# Designing a minibinder against ribosomal protein uL18

The target is bacterial uL18, a protein of the large ribosomal subunit. Its binding site is a sheet face bearing aromatic side chains, bordered by loops and helices.

Target sequence: MSLERKVAQSARRRALRVRGKFKTIGNTLPRVSVFRSSQHMYAQVIDDQAQRTLVSCSSLEFEVSGDKKTVAKAIGLELAKRALEKKIDAAVFDRGQFLYHGRVKALADGLREGGMRI

Starting 63-residue binder: PPPRAISAKPERDSRGTPAWLVIYEFEGKKRMDAIADPRFMKNGEPDLSASPQRLAEYAASQQ

Co-folded model of the target and the binder:
């Protein structure tokens, strides 16, 4: 793909993002939900109005275990990729009862680095 | 081949929202899903009488 075509494609994606990608699902943005245990992490992006999971990703998809923060960041990056493929580039990330440290922070960092507005 | 349940546990997400966290094997791969469908819930909590195998079958059907 030529540079000129890539630049034009990027501009069109930005215009679509402003006009259409921030679709309100009902009256709210979708929500990031995180389940965490000592061994595993599962994250999903939920449409609360329809009570449906839009995309999800878990630590099981990274079977070669690395550092748990590294796996959590990988989950965030992959979850963001899946969300963007469905034209979801923003979500509410509610830490709730989880402290914004360690694996939860790494997941959020991965989501942001993957292009999601959290 | 049908999915095979490995575990199904009541869990809560970061906001305290309850769900079944199901680990299962399907098509040669381990999968994990959170399930809060009303058929597996009672009064907004995981129904402890729910079958892990039925939860795994439900999870696999959503793919």
């Amino acid at each position: 793909m030529s540079l000129e075509r890539k630049v034009a494609q990027s501009a069109r994606r930005r215009a679509l993002r402003v006009r259409g990608k921030f679709k309100t699902i009902g009256n709210t943005l979708p929500r990031v939900s995180v389940f965490r245990s000592s061994q595993h992490m599962y994250a999903q992006v939920i449409d609360d109005q329809a009570q449906r999971t839009l995309v999800s990703c878990s630590s099981l998809e990274f079977e070669v275990s690395g550092d748990k923060k590294t796996v959590a960041k990988a989950i965030g990056l992959e979850l963001a990729k899946r969300a963007l493929e469905k034209k979801i580039d923003a979500a509410v990330f509610d830490r709730g009862q989880f402290l914004y440290h360690g694996r939860v922070k790494a997941l959020a960092d991965g989501l942001r680095e993957g292009g999601m507005r959290i | 081949p049908p999915p095979r349940a490995i575990s199904a546990k009541p869990e809560r997400d970061s906001r305290g929202t309850p769900a079944w966290l199901v680990i299962y094997e399907f098509e040669g791969k381990k999968r994990m899903d959170a399930i809060a469908d009303p058929r597996f819930m009672k009064n907004g909590e995981p129904d402890l009488s729910a079958s892990p195998q039925r939860l795994a079958e439900y999870a696999a059907s959503q793919q």

All structures and outcomes here are computed predictions about the interface, not measurements. Each mutant is made from, and compared with, the incumbent, the best design so far.

## p.Ala19Leu + p.Met32Val

Problem: Would this mutant be predicted to bind less well than the starting design?

Solution: Yes, far less well. Originally, binder strand residue Ala19 rests on target Phe35, while Met32, on the next strand, spans target His40, Tyr42, Ser58 and Leu60. The mutant cannot be placed reliably. Leucine may crowd the ring, or valine may lack methionine's reach.

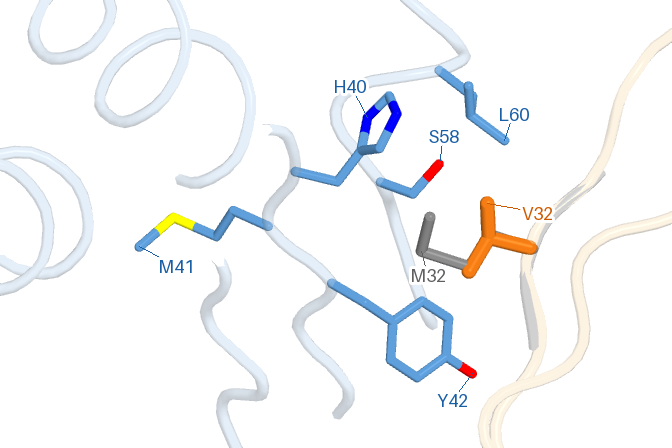
Binder p.Met32Val overlaid on the earlier pose near target His40, Tyr42 and Leu60, with the old side chain gray, the new orange and target residues blue. Dashes in these pictures mark polar contacts in a single prediction; the text counts only contacts that most of the models share.

## p.Asp13Asn + p.Leu21Met

Problem: Is weaker binding than the incumbent's to be expected?

Solution: No, better binding is predicted, and both changes are kept. On the binder's first strand, neutral Asn13 gives up aspartate's salt bridge to target Arg31 but still hydrogen-bonds to target Ser33. Binder Arg15 no longer lies against that arginine, possibly easing repulsion. Binder Met21, like leucine, covers target Phe35 and Tyr42. Neither change can be credited alone.

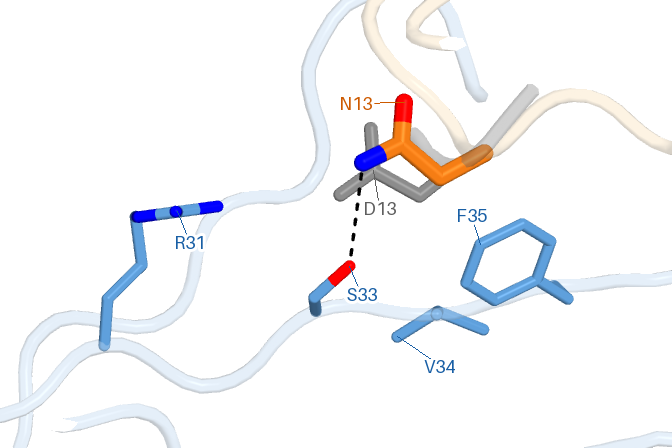
Binder p.Asp13Asn beside target Arg31, Ser33 and Phe35.

## p.Ser14Gln

Problem: Should this mutant be considered a predicted downgrade?

Solution: No, it is a predicted upgrade and becomes the incumbent. Binder loop residue 14 keeps its hydrogen bonds with the backbone of target Val34 and Asp94, while losing contacts with target Arg95, Gln97 and Phe98. Glutamine's longer side chain adds bonds to the backbone of target Val32 and Val34, which may anchor the loop better.

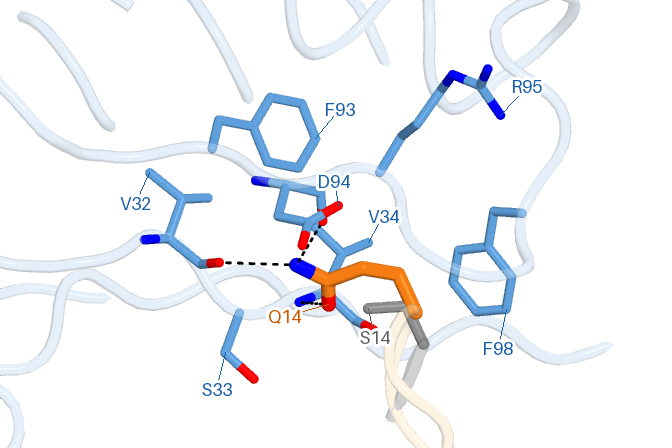
Binder p.Ser14Gln among target Val32, Val34 and Asp94.

## p.Asn13Leu + p.Gln14Trp

Problem: Is the modelled effect on affinity enhancing, neutral or detrimental?

Solution: Strongly detrimental in the model, with no dependable binding arrangement. Both binder amides disappear, removing the groups that bond to target Ser33 and the nearby backbone. Tryptophan may also be too bulky.

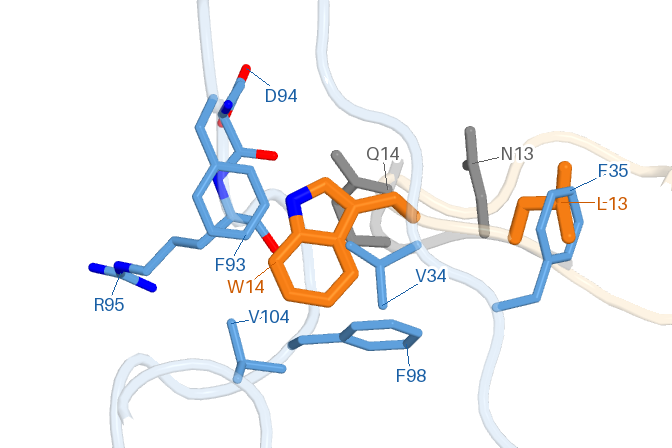
Binder p.Asn13Leu + p.Gln14Trp overlaid on the earlier pose near target Val34, Phe35 and Phe98.

## p.Asn13Gly

Problem: Is this mutant expected to keep, gain or lose binding?

Solution: It is likely to lose a great deal. Glycine has no side chain to bond with target Ser33 or lean on target Phe35. Binder Gln14 also loses its side-chain bonds to target Val32 and Val34, suggesting that asparagine helps position its neighbour.

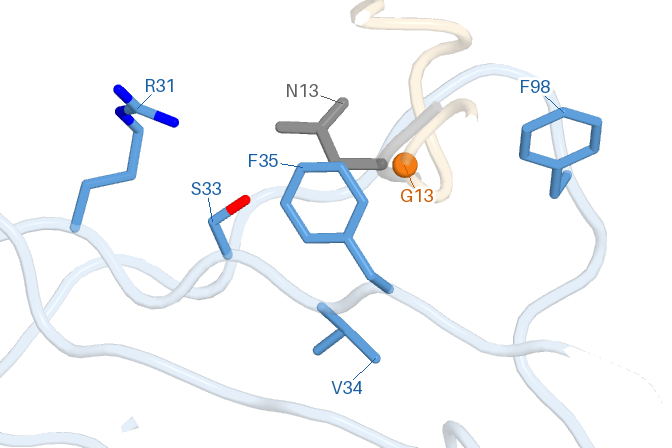
Binder p.Asn13Gly beside target Ser33, Val34 and Phe35.

## p.Gln14Tyr + p.Met21Thr

Problem: Would this mutant be predicted to bind less well than the incumbent?

Solution: Yes, much less well. Binder Tyr14 trades glutamine's side-chain bonds for one to the backbone of target Leu99, and nestles against target Arg36, Arg95, Phe98 and Val104. The shorter binder Thr21 loses target Tyr42. That loss may outweigh the new packing, or tyrosine itself may fit poorly.

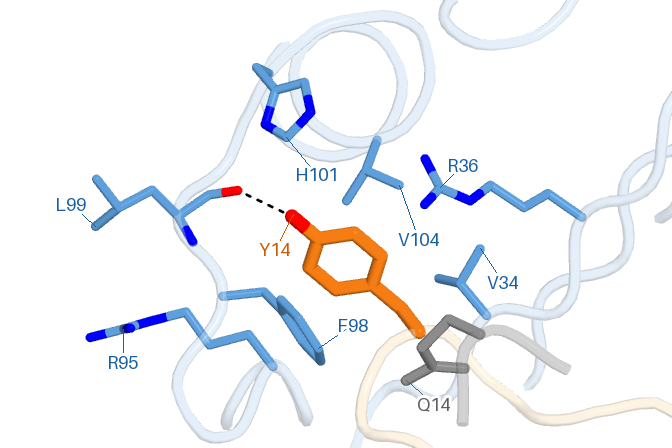
Binder p.Gln14Tyr among target Arg36, Arg95, Phe98 and Val104.

## p.Thr17Leu + p.Met32Tyr

Problem: Would weaker binding be expected from this pair?

Solution: Yes, far weaker binding is predicted, and no trustworthy pose emerges. Binder Thr17, on the second strand, only grazes target Phe35. A rigid tyrosine may be unable to follow flexible methionine between target His40 and Leu60, though either change could be responsible.

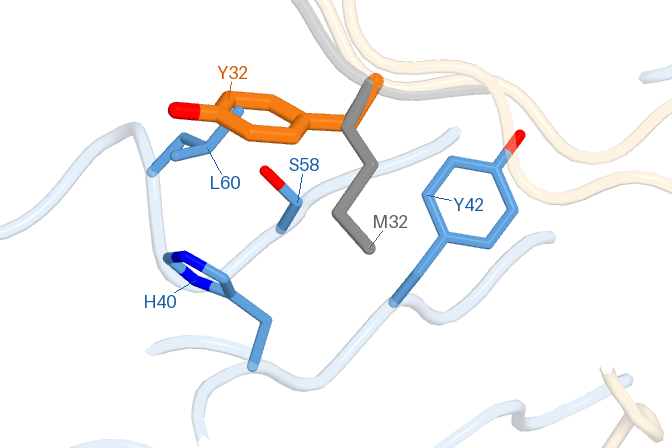
Binder p.Met32Tyr overlaid on the earlier pose near target His40, Tyr42, Ser58 and Leu60.

## p.Glu11Tyr + p.Met32Leu

Problem: Should we expect a downgrade from the incumbent?

Solution: Yes, a large one, with the binder's placement left uncertain. Binder Glu11, on the first strand, makes only glancing contact in the incumbent. Leucine preserves the hydrophobic character of binder Met32 but adds a branch, so shape may matter there. The accompanying tyrosine prevents a firm conclusion.

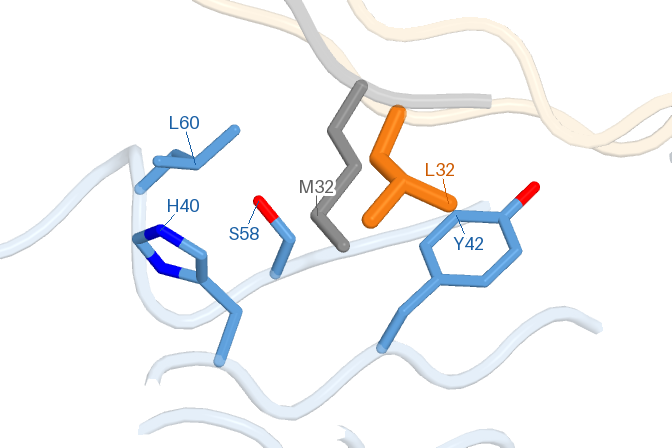
Binder p.Met32Leu beside target His40, Tyr42, Ser58 and Leu60.

## p.Glu11Asp + p.Lys30Gly

Problem: Classify the computed effect on affinity: enhancing, neutral or detrimental?

Solution: The computed effect is severely detrimental, and no convincing complex forms. Aspartate keeps the charge at binder position 11. Glycine removes the binder Lys30 side chain, which lies against target Leu60, and may also loosen the third strand.

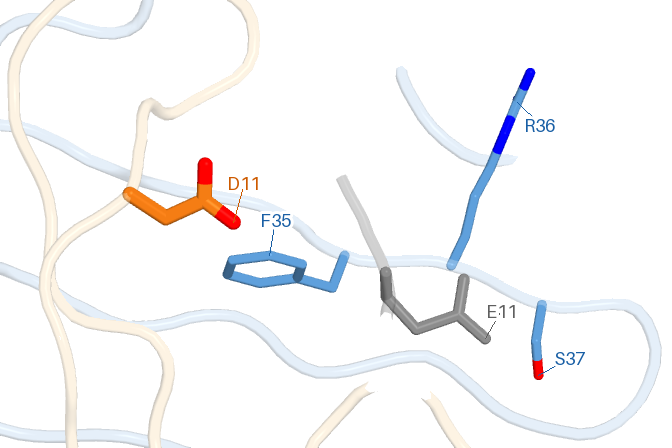
Binder p.Glu11Asp overlaid on the earlier pose near target Phe35, Arg36 and Ser37.

## p.Gln14Leu + p.Ile35Val

Problem: Is binding expected to be kept, gained or lost?

Solution: Likely gained, and both changes pass into the incumbent. Binder Leu14 retains the main-chain bond with target Val34 and replaces glutamine's side-chain bonds with packing against target Val34, Arg36, Arg95, Phe98 and Val104. These nonpolar groups and arginine stems plausibly suit leucine. Binder Ala34 also gains a backbone hydrogen bond to target Tyr42. Binder residue 35 makes no lasting contact before or after, though an indirect contribution remains possible.

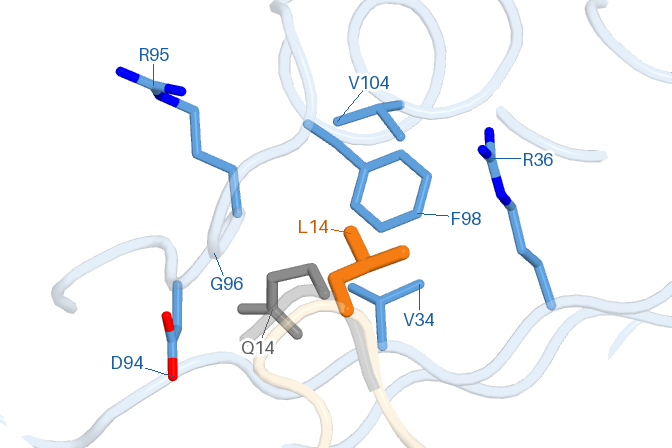
Binder p.Gln14Leu among target Val34, Arg36, Arg95, Phe98 and Val104.

## p.Leu14Ser

Problem: Would this mutant be predicted to bind less well?

Solution: Yes, far less well. Serine restores hydrogen bonds to target Asp94 and Gln97 but gives up packing against target Val34, Arg36 and Val104. Filling this pocket appears to be worth more than those bonds.

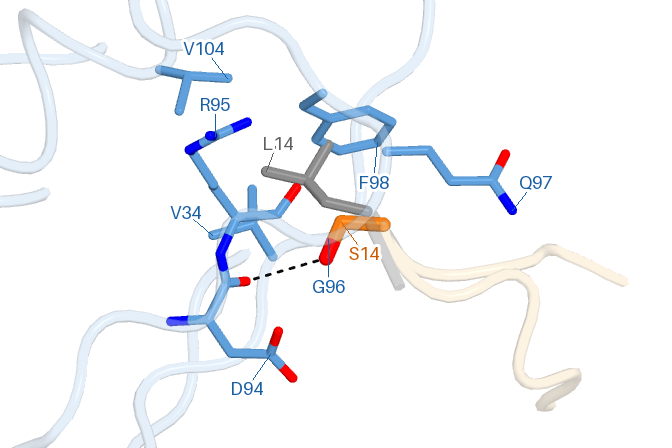
Binder p.Leu14Ser among target Val34, Asp94, Gln97 and Val104.

## p.Arg12Lys

Problem: Would weaker binding be expected after this change?

Solution: No, comparable binding is predicted, and the incumbent stays. At this position on the binder's first strand, both side chains are positive and merely brush target Phe35.

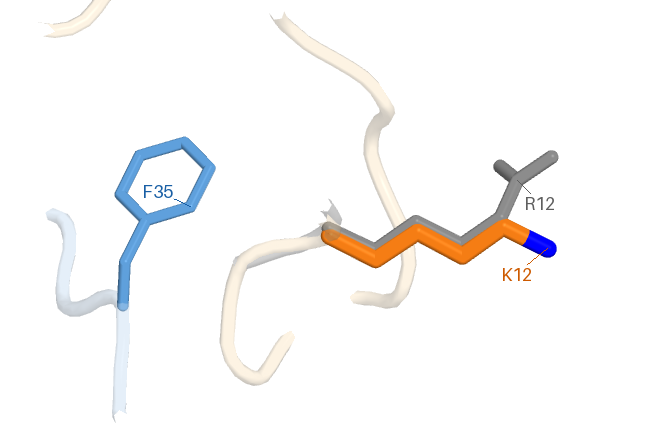
Binder p.Arg12Lys near target Phe35.

## p.Ala19Glu

Problem: Does this mutant count as a predicted downgrade?

Solution: Yes, a steep one. Binder residue 19 loses its contact with target Phe35 and only skims target Gln44. Binder Asn13 and Ala34 lose that ring too, although binder Met32 gains it. A long, charged side chain seems to disrupt the close fit that alanine allows.

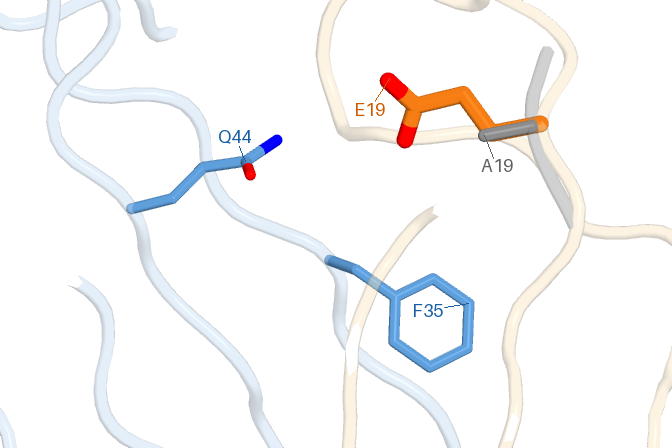
Binder p.Ala19Glu near target Phe35 and Gln44.

## p.Met21Phe + p.Asp33Trp

Problem: Is the predicted effect on affinity enhancing, neutral or detrimental?

Solution: It is predicted to be strongly detrimental. Binder Phe21 still meets target Phe35 and Tyr42, and binder Trp33 reaches target Thr53. However, binder Glu11 loses target Phe35, and binder Ala34 loses its hydrogen bond to target Tyr42. The added bulk may shift the binder's sheet.

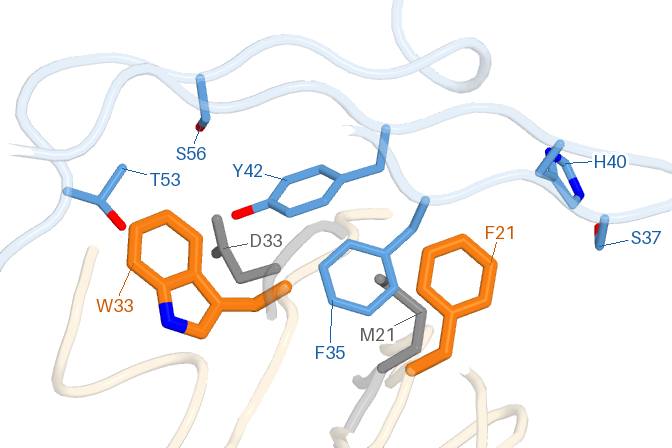
Binder p.Met21Phe + p.Asp33Trp near target Phe35, Tyr42 and Thr53.

## p.Asn13Asp + p.Leu14Ser

Problem: Should we expect this mutant to keep, gain or lose binding?

Solution: A large loss is expected. Binder Asp13 regains the salt bridge to target Arg31, while Ser14 again sacrifices pocket packing. Serine alone is already very costly, so aspartate's own effect is unclear, but the salt bridge does not rescue the design.

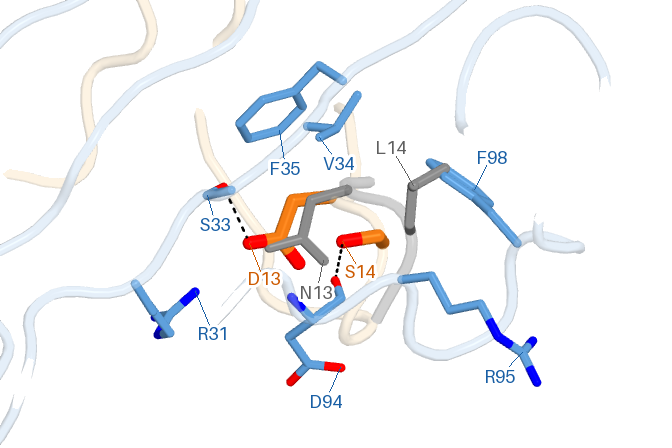
Binder p.Asn13Asp + p.Leu14Ser near target Arg31, Ser33 and Asp94.

## p.Asp33Phe

Problem: Would this mutant be predicted to bind less well than the incumbent?

Solution: No, about as well, and the change is not kept. Binder Asp33, on the third strand, scarcely reaches target Tyr42 and Ser56. Phenylalanine adds contact with target Thr53 without evident benefit. Tolerance of this ring hints that binder Phe21 causes the earlier pair's loss, although tryptophan is larger.

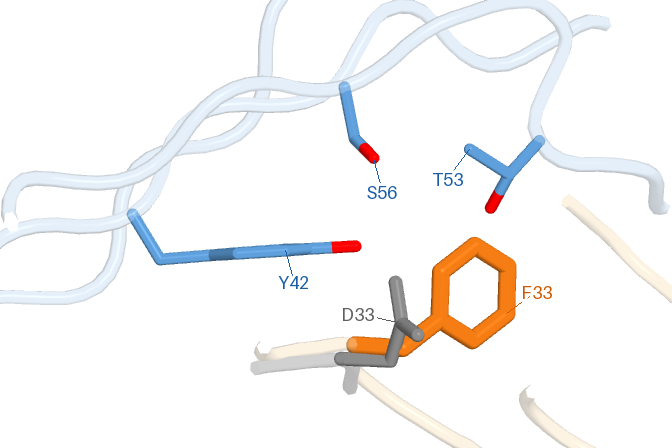
Binder p.Asp33Phe near target Tyr42, Thr53 and Ser56.

## p.Asn13Phe

Problem: Would weaker binding be expected from this mutant?

Solution: Yes, much weaker binding is predicted. The ring spreads across target Ser33, Val34, Phe35, Tyr42 and Gln44 but cannot make asparagine's hydrogen bond. Binder Ala19 and Ala34 both lose target Phe35, so the new contacts seem to displace more useful ones.

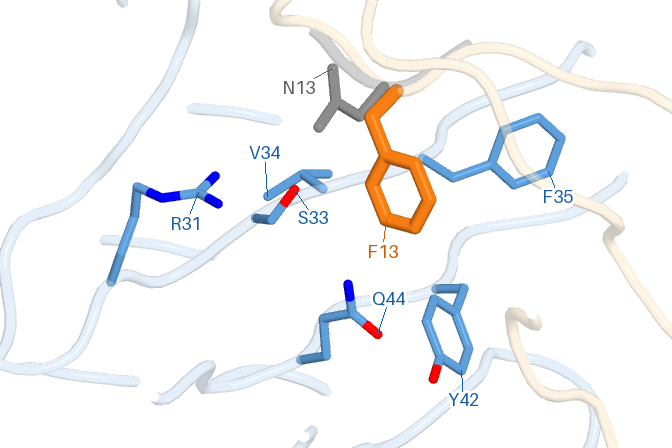
Binder p.Asn13Phe among target Ser33, Phe35, Tyr42 and Gln44.

## The final design

The overall best carries p.Asp13Asn + p.Ser14Leu + p.Leu21Met + p.Ile35Val. It is predicted to bind far better than the start, through a confidently modelled interface.

Final sequence: PPPRAISAKPERNLRGTPAWMVIYEFEGKKRMDAVADPRFMKNGEPDLSASPQRLAEYAASQQ

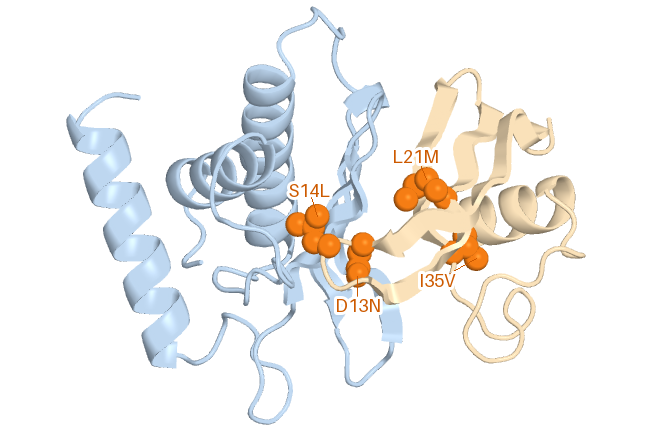
The final complex, with the target pale blue, the binder pale orange and side chains that differ from the start as orange spheres.

## What uL18 wants from a binder

The predictions favor a medium-sized hydrophobic side chain at binder position 14, filling the pocket of target Val34, Arg36, Arg95, Phe98 and Val104 while the main chain bonds to Val34. Beside it, they favor a compact polar residue, Asn13, that hydrogen-bonds to target Ser33. Binder Arg15 supplies a salt bridge to target Asp94, though its importance is untested.

Over target Phe35 and Tyr42, the favored binder surface combines small Ala19 and Ala34 with flexible Met21 and Met32. Every replacement of either methionine fares badly, but always alongside another change.

The predictions argue against glycine or phenylalanine at binder position 13, serine at 14 and glutamate at 19, and less certainly against large rings at 14 and 21. Peripheral binder positions 12 and 33 accept lysine and phenylalanine, respectively, without gain.